Interviewer: The target is a PCI domain-containing protein from Thermaceae: MQVYKQTAKALDVLLSREQRLVYSLCREEISDVVLAQRANLPLDFLQSILIHLLEQNLIEVVVGTPNAPTAEPKATDPLATTKAQLMAALEAELGEKAKKYQAEVEGKQSLSELEEWSLKLVLKLRLTISQKAADALEARVKALFK

The starting minibinder is: NPSNAGKSPKELFAEAAMRAFRRMLRRFTRDWRNGLTGLSEDELEDEIDAMADAFIDGLEAFLRSN

Designer: All structures and binding effects here are computed predictions, not experimental measurements.

Interviewer: Tell me plainly whether the binder substitutions D49S+D53K help or harm binding.

Designer: They harm predicted binding severely, leaving no reliable pose. Both aspartates sit on the binder's second helix and form salt bridges with target K124. Serine removes a negative charge and lysine reverses the other, so repulsion is plausible, though their effects can't be separated.

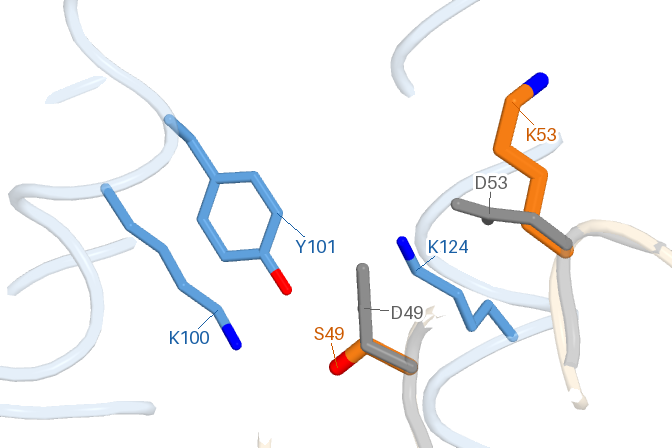
D49S+D53K is laid onto the earlier pose, with old side chains gray, new ones orange, and target K100, Y101 and K124 blue. These views use one predicted model apiece and draw its polar contacts as dashes; the discussion ignores those that don't recur across predictions.

Interviewer: How does M18R+D49W stack up against the working design, still the starting sequence?

Designer: Far behind it, with no dependable complex predicted. Binder M18, on the first helix, rests against target L127, and arginine brings charge to that nonpolar contact. Tryptophan at 49 replaces the bridge to target K124 with bulk. Either could be responsible.

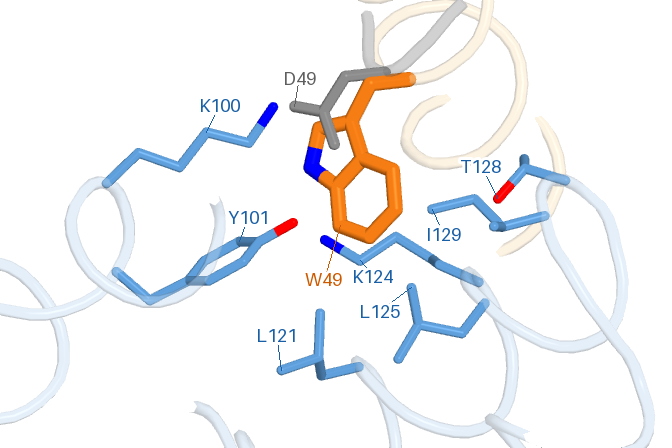
D49W is shown with target residues including K100, Y101 and K124.

Interviewer: Tell me whether L25E+D53E gains or loses affinity.

Designer: It loses a great deal of predicted affinity, and its placement becomes uncertain. Binder L25, on the first helix, lies against target T128. Since D53E keeps its charge, I suspect the cost lies in partly burying a carboxylate at 25.

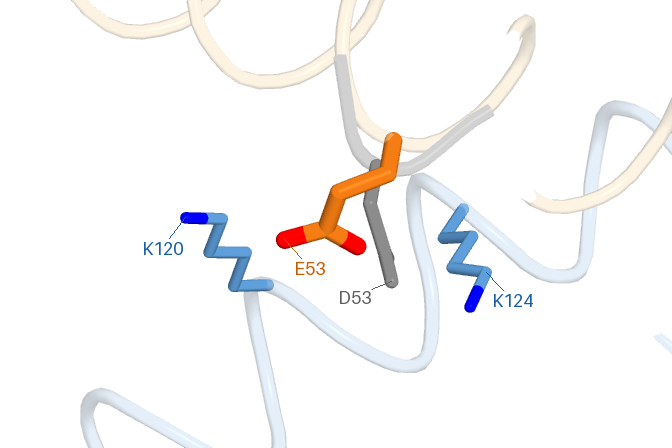
D53E is shown with target K120 and K124.

Interviewer: Would D53E+I56V damage the interface?

Designer: No, binding is expected to hold about level. Binder E53 bridges to target K120 as well as K124. On the same helix, I56 touches target L123, K124 and L127, while the smaller valine trades L127 for K120. Elsewhere, binder M18 gains target L123 and R126, and binder L25 shifts from target T128 to L127. Binder I48 loses T128 too, and E60 loses its bridge to K120. Gains and losses seem to cancel, and the working design stays. Tolerance of D53E here also strengthens my suspicion of L25E.

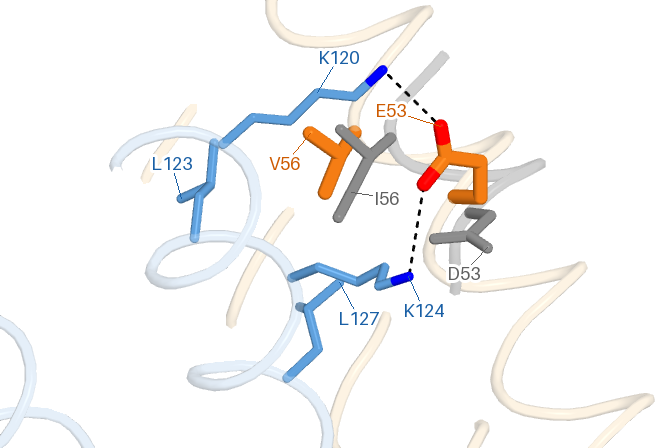
D53E+I56V is shown with target K120, L123, K124 and L127.

Interviewer: Tell me if A52E compromises binding.

Designer: Yes, predicted binding is badly compromised, and no clear pose emerges. Binder A52, on the second helix, tucks against target K124. An acid beside a lysine sounds attractive, but the space probably fits a methyl group much better than a long, charged side chain.

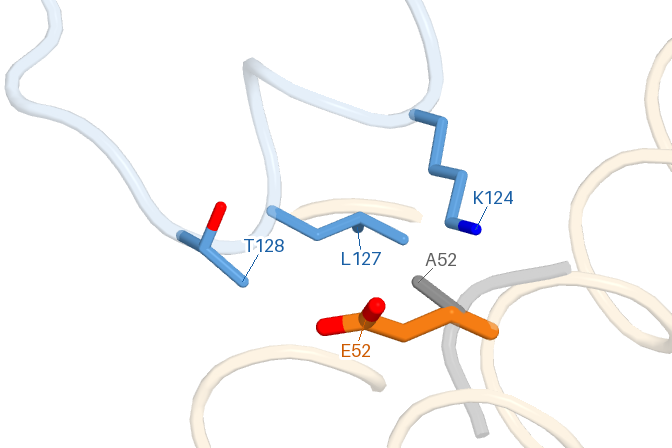
A52E is shown with target K124, L127 and T128.

Interviewer: Does D49W+I56Q leave binding intact?

Designer: No, it greatly impairs modelled binding, with no trustworthy pose. The binder gives up the charge at 49 that pairs with target K124, and puts a polar amide where I56 meets target L123 and L127. Both changes could contribute.

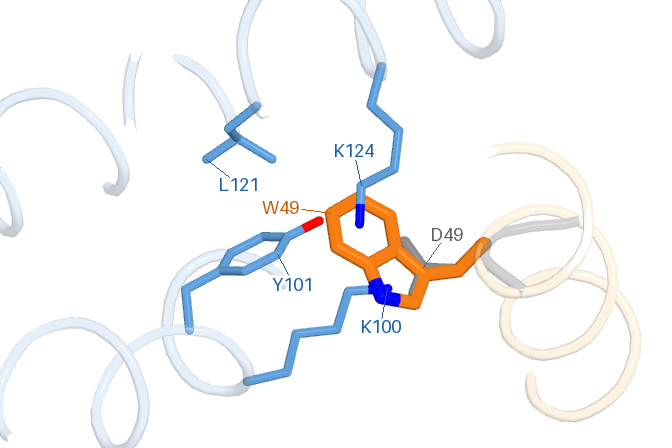
D49W is laid onto the earlier pose beside target K100, Y101, L121 and K124.

Interviewer: Does E60M help or harm?

Designer: Neither, really, in the prediction. Binder E60, on the second helix, both leans on target K120 and forms a salt bridge with it. Methionine keeps the packing without the charge, suggesting that the bridge is dispensable. The working design is unchanged.

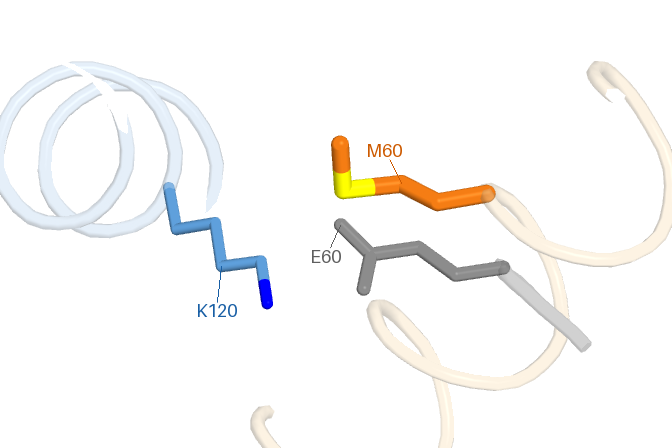
E60M is shown with target K120.

Interviewer: How does M18V+D49Q compare with the working design?

Designer: It is predicted to fall far behind, without a settled pose. Valine is shorter than methionine and may not reach target L127 as well, while glutamine can hydrogen bond but cannot offset the charge of target K124. This trial doesn't tell those explanations apart.

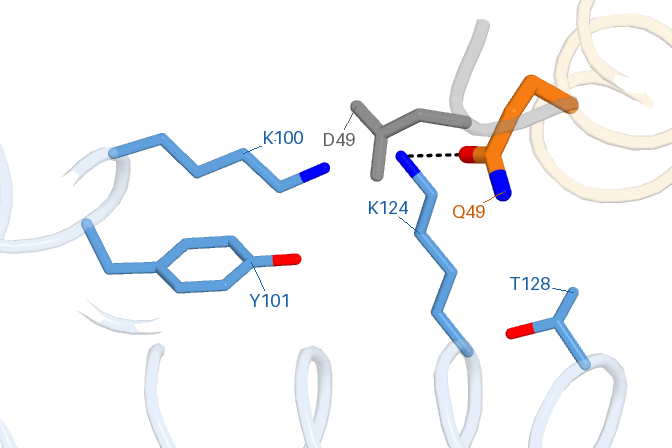
D49Q is shown with target K100, Y101, K124 and T128.

Interviewer: Does M18I gain or lose affinity?

Designer: It loses predicted affinity. Isoleucine still touches target L127, binder R22 gains a hydrogen bond to the backbone of target R126, and binder E60 loses its bridge to target K120. Those contacts don't explain the decline well. Perhaps flexible methionine fits better than a branched side chain.

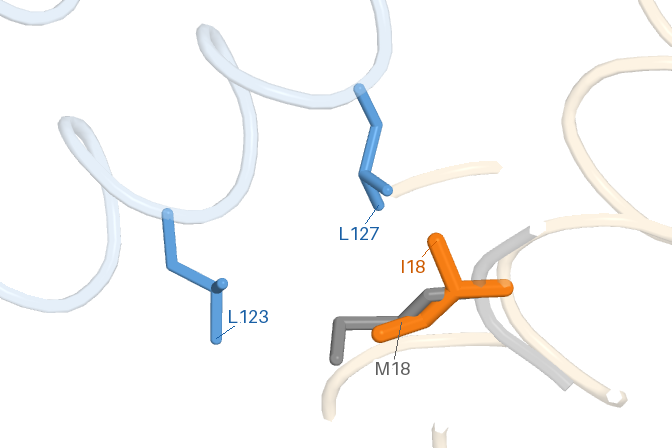
M18I is shown with target L123 and L127.

Interviewer: Can you tell me whether D49W+A52W damages the interface?

Designer: Yes, binding is expected to suffer greatly, and the binder can't be placed reliably. Both positions lie against target K124, about a helical turn apart. Large rings there probably crowd the lysine, besides removing its salt bridge to binder D49.

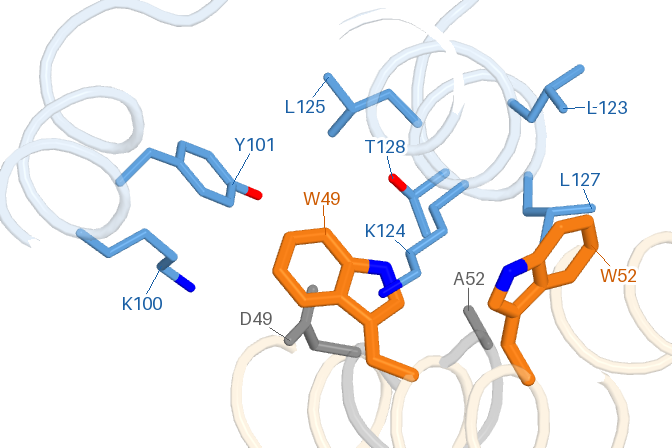
D49W+A52W is shown with target residues including K124, L127 and T128.

Interviewer: Tell me if R22M+E60M compromises binding.

Designer: It doesn't; it strengthens predicted binding, and this becomes the working design. On the binder's first helix, M22 meets target L127 as arginine does, but an uncharged side chain plausibly suits that leucine better. Binder M60 gives up the salt bridge and only grazes target K120 and L123, while binder R64 comes near the like-charged K120. Since E60M alone is neutral, R22M is the likelier source of the gain, though it may depend on the pairing.

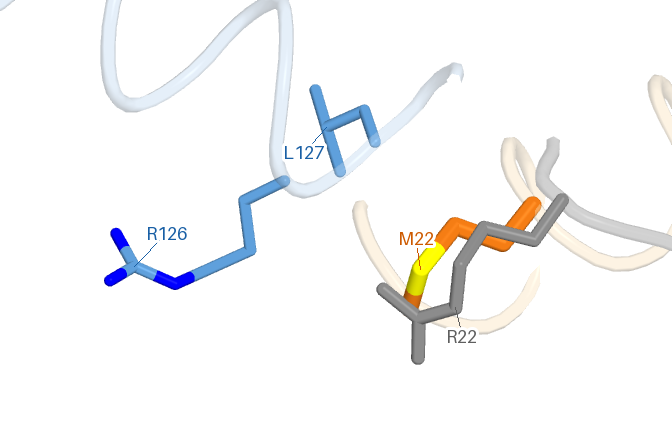
R22M is shown with target R126 and L127.

Interviewer: Does D57Q leave binding intact?

Designer: No, it sharply impairs predicted binding. In the working design, D57 on the second helix forms a salt bridge with target K120. Glutamine makes no lasting target contact, and the binder adopts a different pose. With binder E60 gone, D57 may be the charge that holds this end in position.

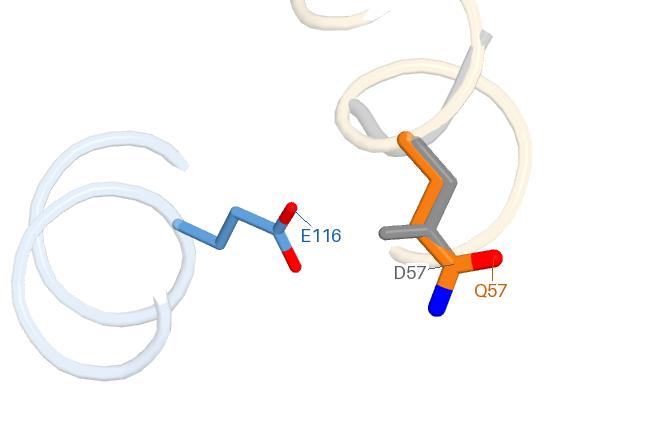
D57Q is shown with target E116, with the old binder laid onto the new pose.

Interviewer: Plainly, does D49L help or harm?

Designer: It harms computed binding greatly, leaving no credible pose. Binder D49 now bridges to target K100 as well as K124. Leucine is similar in shape but offers those lysines neither charge nor hydrogen bonding, so this position seems to need polarity.

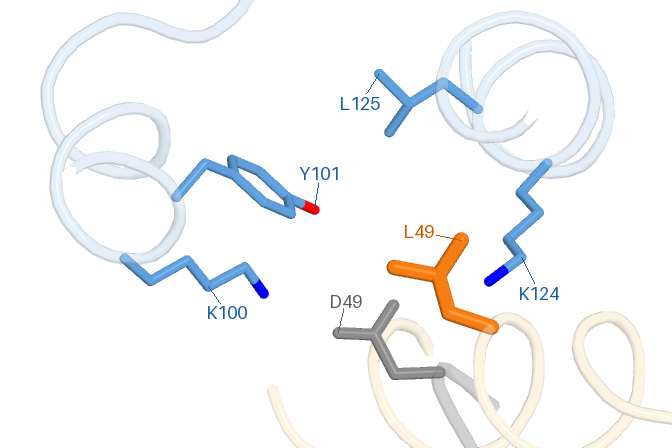
D49L is shown with target K100, Y101, K124 and L125.

Interviewer: How does D49W alone stack up against the working design?

Designer: Far behind it, again with no reliable complex predicted. Here tryptophan is enough by itself to cause the loss, presumably by removing the bridges to target K100 and K124 and crowding the site. It could therefore account for the earlier pairs containing it, which leaves M18R, I56Q and A52W unresolved.

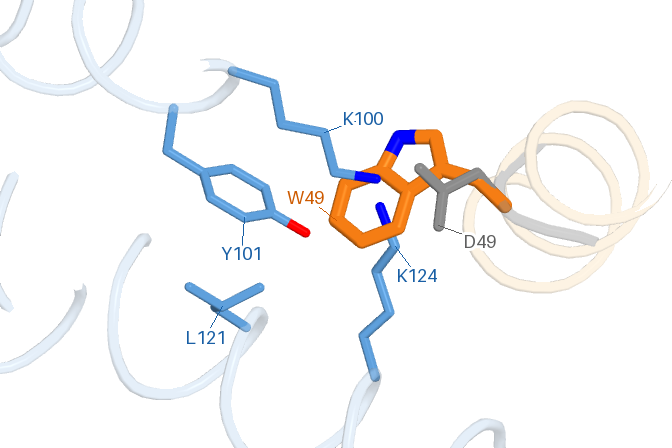
D49W is laid onto the earlier pose near target K100, Y101, L121 and K124.

Interviewer: Tell me whether D49Q+I56Q gains or loses affinity.

Designer: It loses much of its predicted affinity and has no well-defined pose. Glutamine at 49 cannot form salt bridges with target K100 and K124, and at 56 it probably matches target L123 and L127 poorly. Neither substitution is isolated.

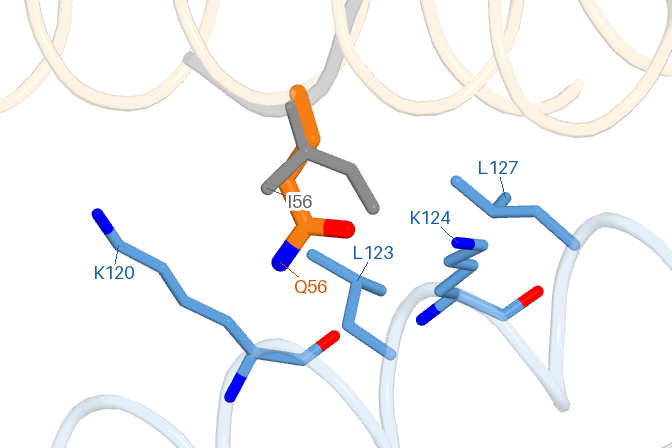
I56Q is laid onto the earlier pose beside target K120, L123, K124 and L127.

Interviewer: Would D49S+D53W damage the interface?

Designer: No, it is predicted to benefit binding, and both substitutions enter the working design. Binder S49 replaces the bridges to target K100 and K124 with a hydrogen bond to K124. Binder W53 gives up its own bridge to K124 and instead lies against target W117, K120, L121 and K124. Lysines have long hydrocarbon stems, so the ring can plausibly cover a broad nonpolar patch while serine serves the charged tip. The credit belongs to the pair, but it shows that aspartate at 49 is replaceable in this setting, and it casts more suspicion on the earlier D53K.

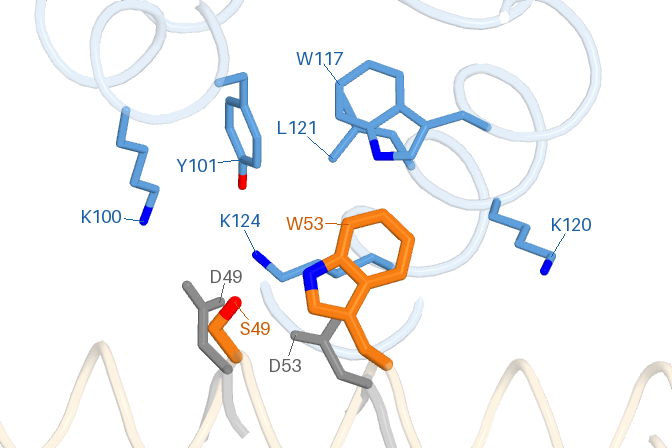
D49S+D53W is shown with target residues including W117, K120, L121 and K124.

Interviewer: Does T29R compromise binding?

Designer: It doesn't; it strengthens modelled binding and joins the working design. Binder T29, on the first helix, has no consistent contact with the target. Arginine hydrogen bonds to the backbone of target T128, so its longer reach probably adds an anchor at the edge of the interface.

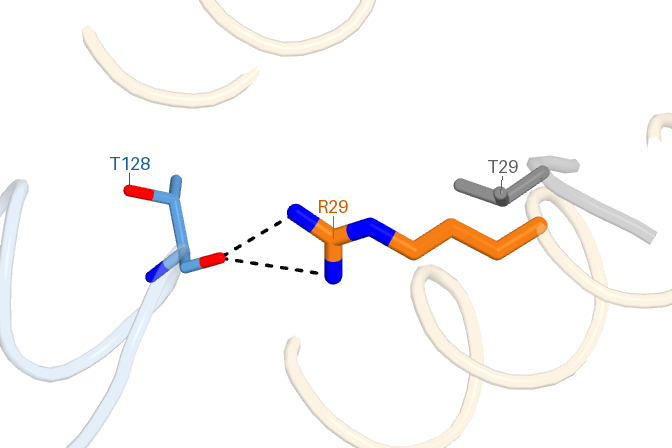
T29R is shown with target T128.

Interviewer: Does A52L+D57M leave binding intact?

Designer: No, it severely impairs predicted binding, and no convincing pose remains. Leucine may overfill the space where binder A52 meets target K124, and methionine removes the salt bridge from binder D57 to target K120. Both positions are sensitive in earlier single substitutions, so either could explain it. Neither change is kept.

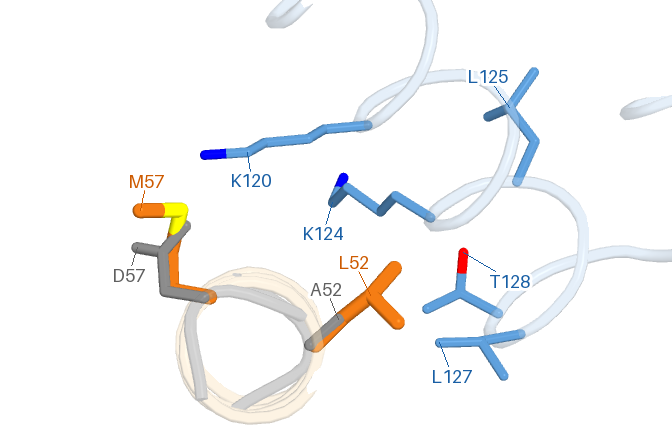
A52L+D57M is laid onto the earlier pose with target residues including K120, K124 and L127.

Interviewer: Which design comes out best overall?

Designer: The one carrying R22M+T29R+D49S+D53W+E60M. It is predicted to bind far better than the start, with a confidently modelled interface. Its sequence is: NPSNAGKSPKELFAEAAMRAFMRMLRRFRRDWRNGLTGLSEDELEDEISAMAWAFIDGLMAFLRSN

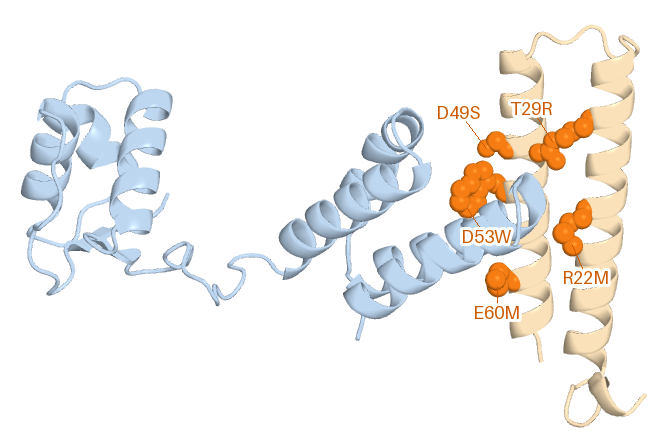
The whole final complex shows the target in pale blue and the binder in pale orange, with side chains that differ from the start as orange spheres.

Interviewer: What does this target want from a binder?

Designer: The predictions favor nonpolar cover over the target's helical surface from W117 to T128, with polar anchors around it. Binder M18, F21, M22, F55 and I56 gather around target L127, and I56 also reaches K120, L123 and K124. Binder L25 and I48 meet target T128, whose backbone accepts a hydrogen bond from the long side chain of binder R29.

Around target K124, they favor a binder with tiny alanine at 52, a small polar residue at 49 and a broad aromatic ring at 53, with serine and tryptophan supported only as a pair. They also favor an acid at binder position 57 facing target K120, whereas the acid at 60 is dispensable. Binder R64 bridges to target E116 in the final model, though no trial tests its value.

They disfavor leucine or tryptophan at binder position 49, glutamate at 52, isoleucine at 18 and loss of the charge at 57. With less certainty, because the evidence comes from paired substitutions, they also argue against an acid at 25, glutamine at 49 and a positive charge at 53.